Q: A tryptophan on a strand, near a loop that carries a glutamate, marks this site on a bacterial DUF6881 domain-containing protein. The binder is a nanobody, numbered sequentially along its chain.

Target: MMYIQVKWIHSLSSEPVVMYSEIDQSGWEIRKVEVYADGRMGFASSSESKGGSGLSREPLPSIAEIAADPQFEPAEINQIDFERVWSKAHG

Starting nanobody: QVQLQQSGGGLVQAGGSLRLSCAASGRTLSKYDTGWFRQAPGKEREFVGGINKIFGRPTYADSVRGRFTISRDDAKATVYLQMNSLKPEDTAVYYCATSSESGSIDDEDSWDIWGQGTQVTVSS

Modelled complex:
Amino acid sequence: MMYIQVKWIHSLSSEPVVMYSEIDQSGWEIRKVEVYADGRMGFASSSESKGGSGLSREPLPSIAEIAADPQFEPAEINQIDFERVWSKAHG
Amino acid sequence: QVQLQQSGGGLVQAGGSLRLSCAASGRTLSKYDTGWFRQAPGKEREFVGGINKIFGRPTYADSVRGRFTISRDDAKATVYLQMNSLKPEDTAVYYCATSSESGSIDDEDSWDIWGQGTQVTVSS
């Protein structure tokens, strides 16, 4: 499992500004948390979703591919950081 | 030479629907940000919706979210804007655009190739 954080630079109030992903060995997103500028959170997994969030329908790009687009700032994070955000999104 | 050829548009009554098309030559759409902007008379051009090349994620301006749907047919190299529940304030010239290197998806200066524009008029 790999865990990433992606900051997304834009001015849209209805889109997340930070996205967190749990990614399997084949590059598929298994869980996601989306954080909005006002602090609202959405989440998704194979069994649940909230806040309009959904899992990627394609394997996620590598960190290097994401970083090539200046509107995104990706970073690898550890599982503990992801679980904290996942727990916070659930309330 | 990259060209974007728009089609669709026209006059429709409030509450109606229209579908705009934007066909690309010289670009594989899945490798580019693709999107739609509009400009009403006397106003600045504004973002309507787009699909980011990295994540393939449809994104919409707040004013059209829930009413407009953007989609892409890679085999036909065409991006579509399905406009439902149209309002008189949706009256504008609509432009499609693509970009290989973009900043913010909603910033018109981040887009490098533009279609010719298509008039949409929504009567009350």

What kind of evidence do we have?

A: Every structure and outcome here is a computer prediction, with nothing measured in a lab. Each step is compared with the reference, the best design so far, and every replacement is in the nanobody.

Q: What happens with p.Arg57Glu in CDR2 and p.Ile105Asn in CDR3?

A: The pair comes out far behind in the prediction. Arg57 lies against the target's Trp8 and Pro16 and forms salt bridges with its Glu15 and Glu34, while Ile105 only grazes the target. The variant has no reliable placement. A negative charge facing those glutamates is a plausible cause, though the replacements are not separated.

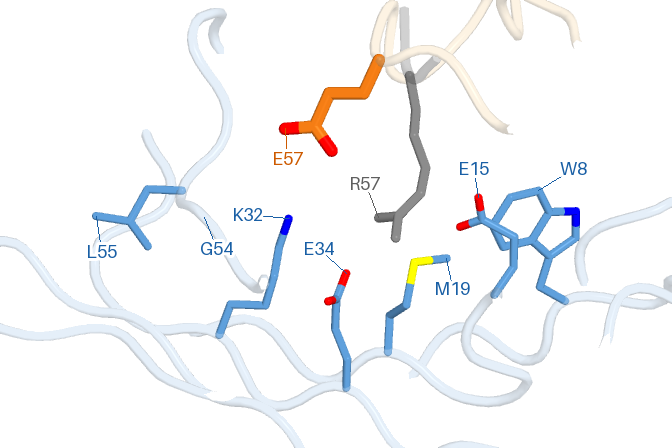
The p.Arg57Glu variant laid onto the earlier pose near Trp8, Glu15 and Glu34, with the old side chain gray, the new one orange and target residues blue. Here and below, any dashes link polar atoms that lie close in one sampled model; the text goes by what most predictions agree on, which may be fewer bonds.

Q: And p.Arg57Gly with p.Glu101Trp in CDR3?

A: This ranks lower, again without a dependable pose. Glycine has no side chain to supply the arginine's packing or salt bridges. Glu101 only brushes the target's Pro70, but a bulky tryptophan there could also contribute.

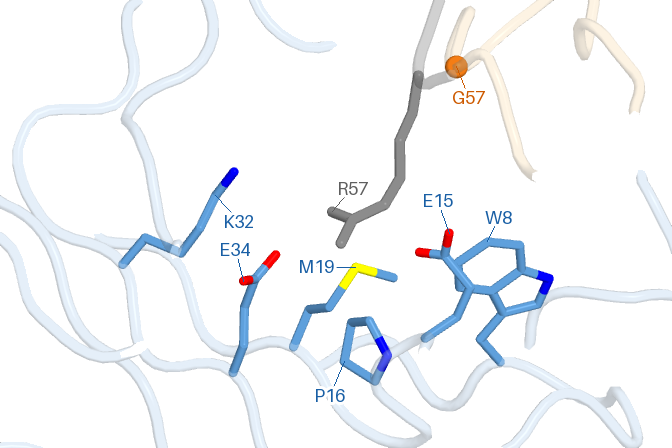
Close-up of p.Arg57Gly with the target's Trp8, Glu15, Pro16 and Glu34.

Q: What about p.Asn52Phe alone, in CDR2?

A: It comes out behind. Asn52 hydrogen-bonds to the target's Asp69 and rests against its Phe72. With phenylalanine the binding mode is uncertain, perhaps because the ring is too large for that space.

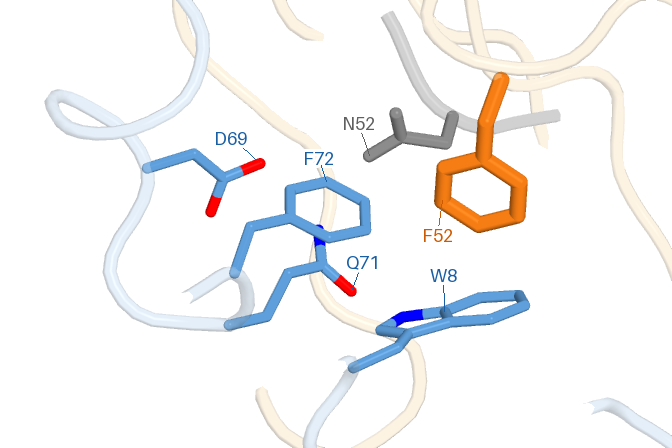
Close-up of p.Asn52Phe with the target's Trp8, Asp69, Gln71 and Phe72.

Q: How do p.Lys53Tyr and p.Phe55Val, both in CDR2, fare?

A: They rank lower. In the reference, Lys53 forms a salt bridge with the target's Asp69, and Phe55 covers a hydrophobic patch of its Leu60, Pro61, Ile66 and Phe72. The variant's position is unresolved. Tyrosine lacks the charge and valine has less reach, so either might be responsible.

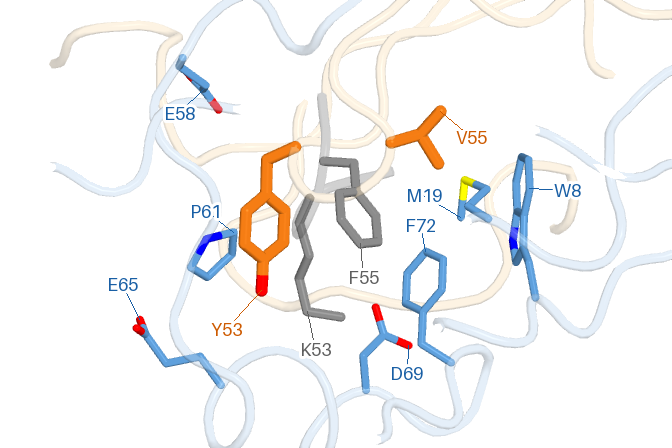
Close-up of p.Phe55Val and p.Lys53Tyr with the target's Pro61, Asp69 and Phe72.

Q: What does p.Asn52Thr do?

A: It comes out ahead and becomes the reference. Threonine keeps the contact with the target's Phe72 but gives up the hydrogen bond to Asp69. Elsewhere, the binder's Phe55 reaches the target's Val6 and its Tyr60 gains a backbone hydrogen bond to Glu15, while Ile54 loses the target's Pro61 and Gly103 its bond to Gln71. A compact, branched side chain may let the loop settle better.

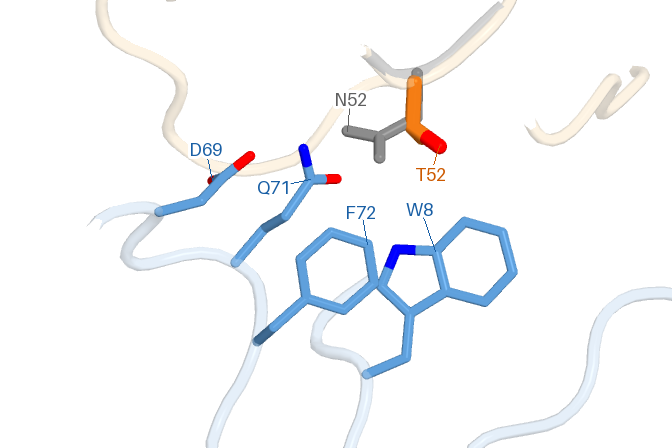
Close-up of p.Asn52Thr with the target's Trp8, Asp69, Gln71 and Phe72.

Q: Then p.Thr52Arg with p.Asp106Ser in CDR3?

A: That ranks far lower, with no trustworthy pose. Arginine may crowd the spot where Thr52 meets the target's Phe72. Asp106 hydrogen-bonds to the backbone of the target's Ser11 and touches Leu12, and the shorter serine may not manage both.

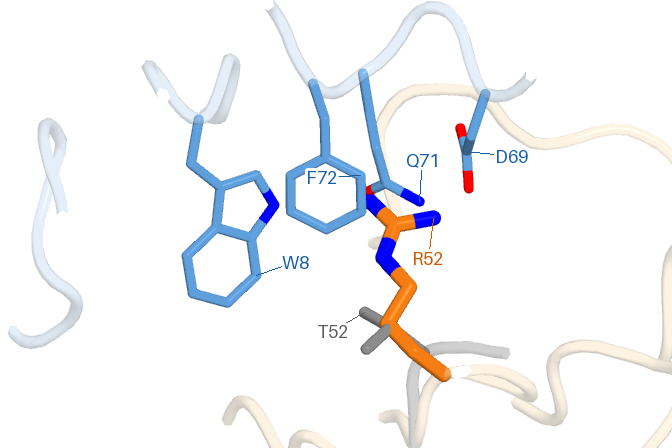
The p.Thr52Arg variant laid onto the earlier pose near the target's Trp8, Asp69, Gln71 and Phe72.

Q: And p.Thr52Pro by itself?

A: The prediction puts it far behind. Where threonine sits against the target's Phe72, proline yields no settled complex. It is small but restricts the backbone and lacks an amide hydrogen, so it may distort CDR2.

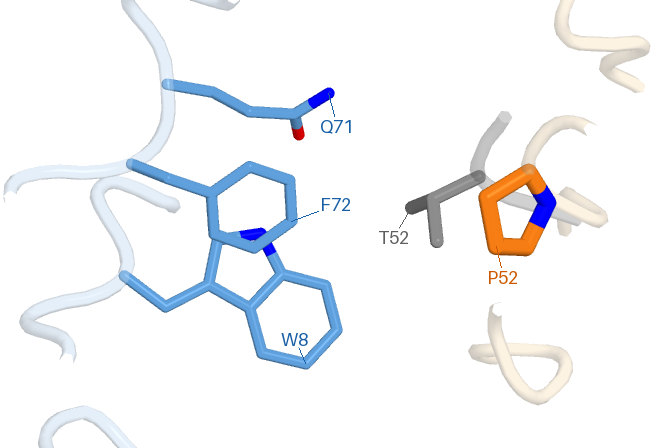
The p.Thr52Pro variant laid onto the earlier pose near the target's Trp8, Gln71 and Phe72.

Q: What comes of p.Ser104Arg and p.Asp106Glu in CDR3?

A: They rank higher, and both carry forward. Ser104's hydrogen bond to the backbone of the target's Ile9 gives way to arginine lying against that residue. Glu106 keeps the aspartate's contacts with the target's Ser11 backbone and Leu12, and adds packing against His10 and Ser11 and another hydrogen bond to Ser11. Longer side chains seem to fit this loop, though neither replacement can take the credit alone.

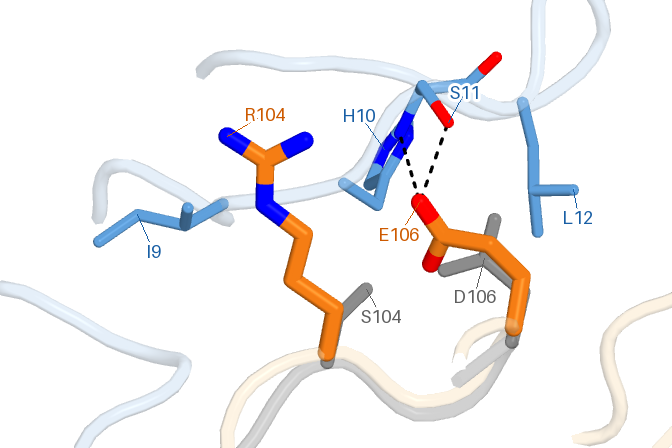
Close-up of p.Asp106Glu and p.Ser104Arg with the target's Ile9, His10, Ser11 and Leu12.

Q: What about p.Ser102Trp and p.Gly103Ser, in the same loop?

A: This pair comes out behind. Both positions only skim the target around Pro70 and Gln71, before and after, so the contacts do not explain the drop.

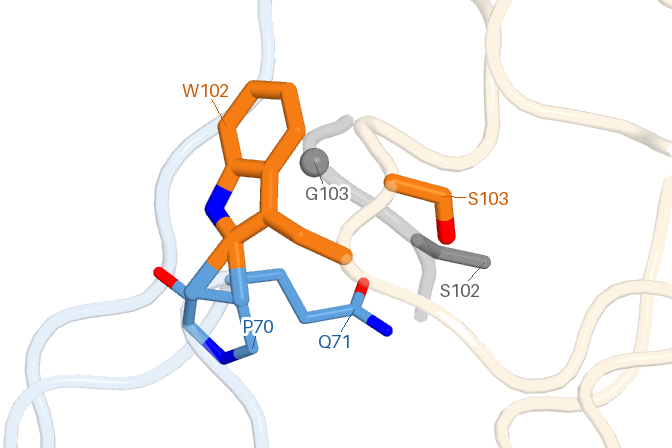
Close-up of p.Ser102Trp and p.Gly103Ser with the target's Pro70 and Gln71.

Q: How about p.Ile54Thr and p.Pro58Asp in CDR2?

A: They come out ahead, giving a new reference. Thr54 keeps isoleucine's packing against the target's Ile66, Asp69 and Phe72 and adds a hydrogen bond to Asp69. Its methyl and hydroxyl plausibly suit this partly polar edge. Position 58 stays marginal beside the target's Glu15, though removing proline could affect the loop. The binder's Lys53 gains packing against Asp69, while its Tyr60 and Asp62 lose backbone hydrogen bonds to the target's Glu15 and Ser14.

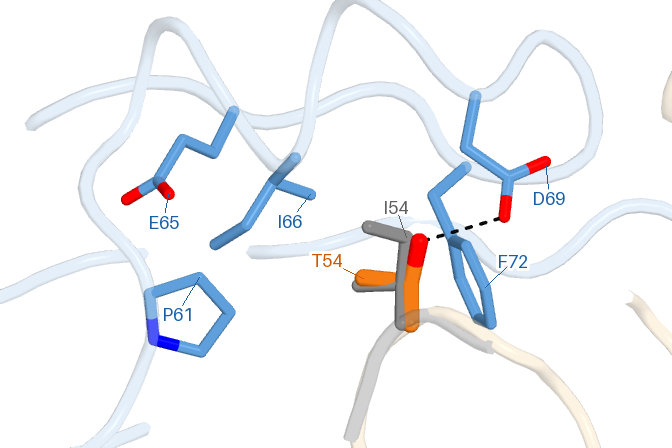
Close-up of p.Ile54Thr with the target's Ile66, Asp69 and Phe72.

Q: And p.Lys53Arg with p.Ser102Val?

A: The ranking is about the same, so the reference stays. Lys53 simply leans on the target's Asp69, whereas arginine adds a salt bridge to it and a hydrogen bond to the backbone of Ala68. Position 102 remains peripheral. Extra polar contacts do not guarantee a gain, perhaps because water competes for them.

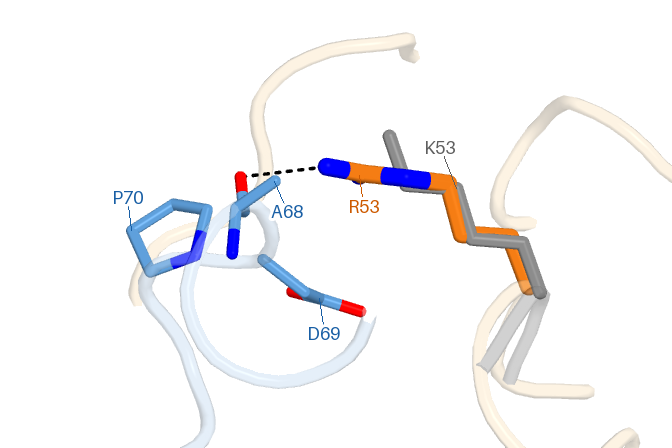
Close-up of p.Lys53Arg with the target's Ala68, Asp69 and Pro70.

Q: What follows from p.Thr59Ala in CDR2 with p.Ile105Val?

A: They come out roughly level and are not kept. Alanine retains threonine's packing against the target's Trp8 and Glu15 but loses its hydrogen bond to Glu15. The binder's Tyr60 regains its backbone bond there, which may compensate. Valine, like isoleucine, hardly meets the target. The binder's Ser102 also gains contact with Gln71, while Lys53 lets go of Asp69.

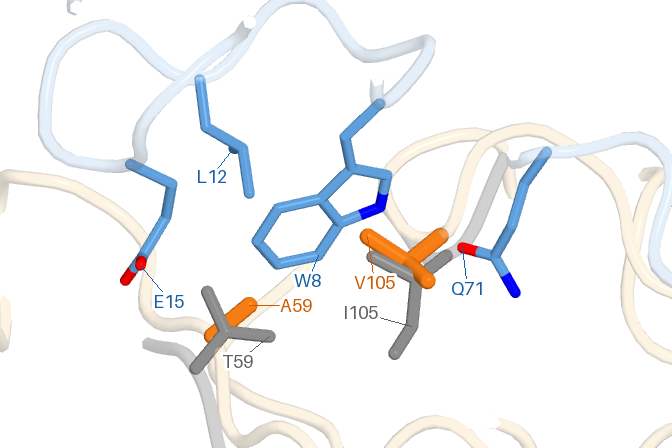
Close-up of p.Thr59Ala and p.Ile105Val with the target's Trp8, Leu12, Glu15 and Gln71.

Q: What does p.Gly103Ser do alone?

A: It ranks about level, leaving the reference unchanged. Glycine grazes the target's Gln71, and serine adds only faint contact with Ile9 and Pro70. This points to Trp102 as the likelier cause of the earlier drop, although the reference has changed since.

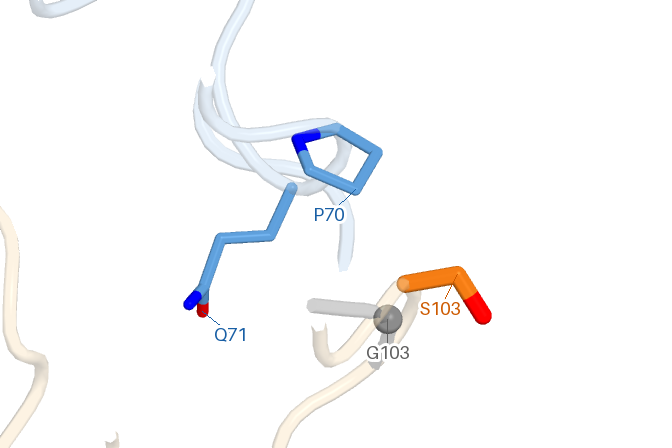
Close-up of p.Gly103Ser with the target's Pro70 and Gln71.

Q: And p.Thr59Ala paired with p.Glu101Lys?

A: This ranks higher, and both are kept. Ala59 again keeps the packing against the target's Trp8 and Glu15 without threonine's hydrogen bond. The binder's Tyr60 and Asp62 recover their backbone bonds to the target's Glu15 and Ser14, while Lys53 loses its contact with Asp69. Glu101 has no lasting contact, and lysine just brushes the target's Pro70. Since the other Ala59 variant is level, a positive charge near this acidic surface may help, but it is never tried alone.

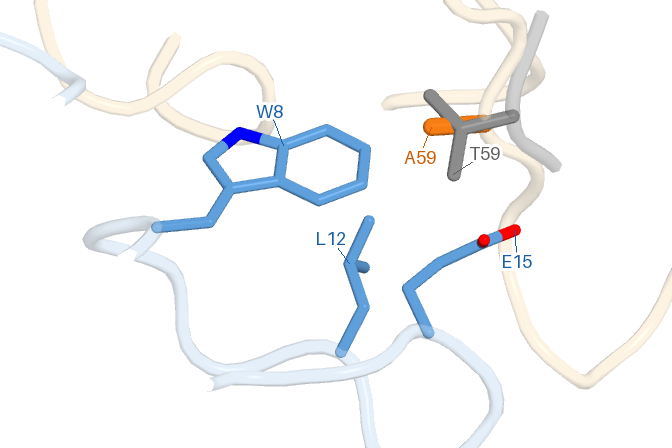
Close-up of p.Thr59Ala with the target's Trp8, Leu12 and Glu15.

Q: What about combining p.Thr52Arg and p.Arg57Gly?

A: The combination comes out far behind. Thr52 in this reference touches the target's Trp8, Gln71 and Phe72, and arginine loses Gln71. Gly57 makes no lasting contact, so the salt bridges to the target's Glu15 and Glu34 and the packing against Trp8 and Pro16 disappear. The binder's Phe55 picks up the target's Met19, but its Asp33 loses a hydrogen bond to Gln71. An arginine at 52 apparently cannot stand in for the one at 57.

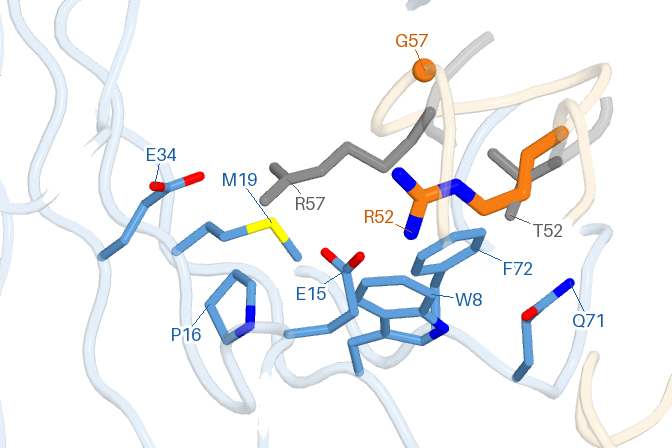
Close-up of p.Arg57Gly and p.Thr52Arg with the target's Trp8, Glu15, Glu34, Gln71 and Phe72.

Q: And p.Arg57Tyr with p.Ala59Arg?

A: It ranks far lower, and no convincing pose emerges. Tyrosine could in principle pack against the target's Trp8 but cannot replace Arg57's salt bridges. Arginine at 59 may also be too large for the place alanine occupies beside the target's Trp8 and Glu15.

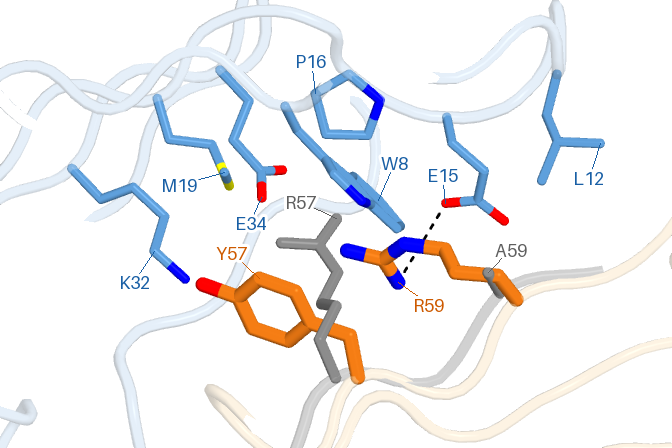
Close-up of p.Arg57Tyr and p.Ala59Arg with the target's Trp8, Glu15, Pro16 and Glu34.

Q: Which design is best overall?

A: The reference reached with p.Thr59Ala and p.Glu101Lys, which also carries p.Asn52Thr, p.Ile54Thr, p.Pro58Asp, p.Ser104Arg and p.Asp106Glu. It comes out far ahead of the start, with a confidently predicted interface.

Final nanobody: QVQLQQSGGGLVQAGGSLRLSCAASGRTLSKYDTGWFRQAPGKEREFVGGITKTFGRDAYADSVRGRFTISRDDAKATVYLQMNSLKPEDTAVYYCATSSKSGRIEDEDSWDIWGQGTQVTVSS

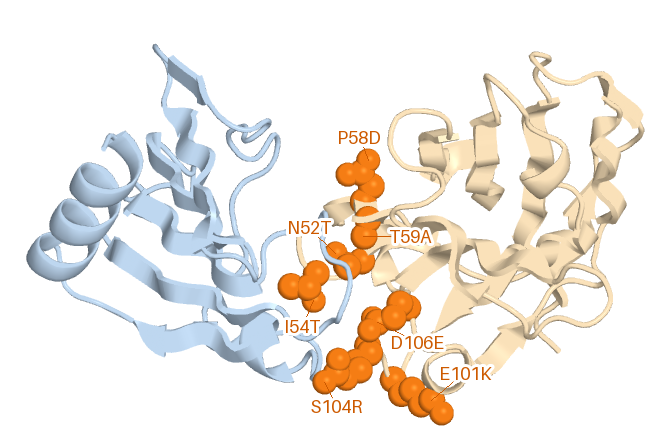
The whole final complex, with the target pale blue, the binder pale orange and side chains that differ from the start as orange spheres.

Q: What does this target want from a binder?

A: The predictions favor a long, positive side chain at binder position 57, lying against the target's Trp8 and pairing with Glu15 and Glu34. Every variant without that arginine ranks lower, although each carries another replacement too.

On the target's hydrophobic patch around Ile66 and Phe72, they favor a compact threonine at 52, the clearest single gain. The best design also has an aromatic ring at 55 and a threonine at 54 that bonds to the target's Asp69.

Along the target's loop from Ile9 to Glu15, the favored combination is long side chains in Arg104 and Glu106 and a small one at 59, supported by the framework's Phe47, Tyr60, Asp62 and Arg65. Lysine at 101 may help, and modest changes at 103 and 105 seem to matter little.

The predictions argue against bulk or proline at 52 and, less directly, against losing the charge at 57, shrinking Phe55 or placing tryptophan at 102.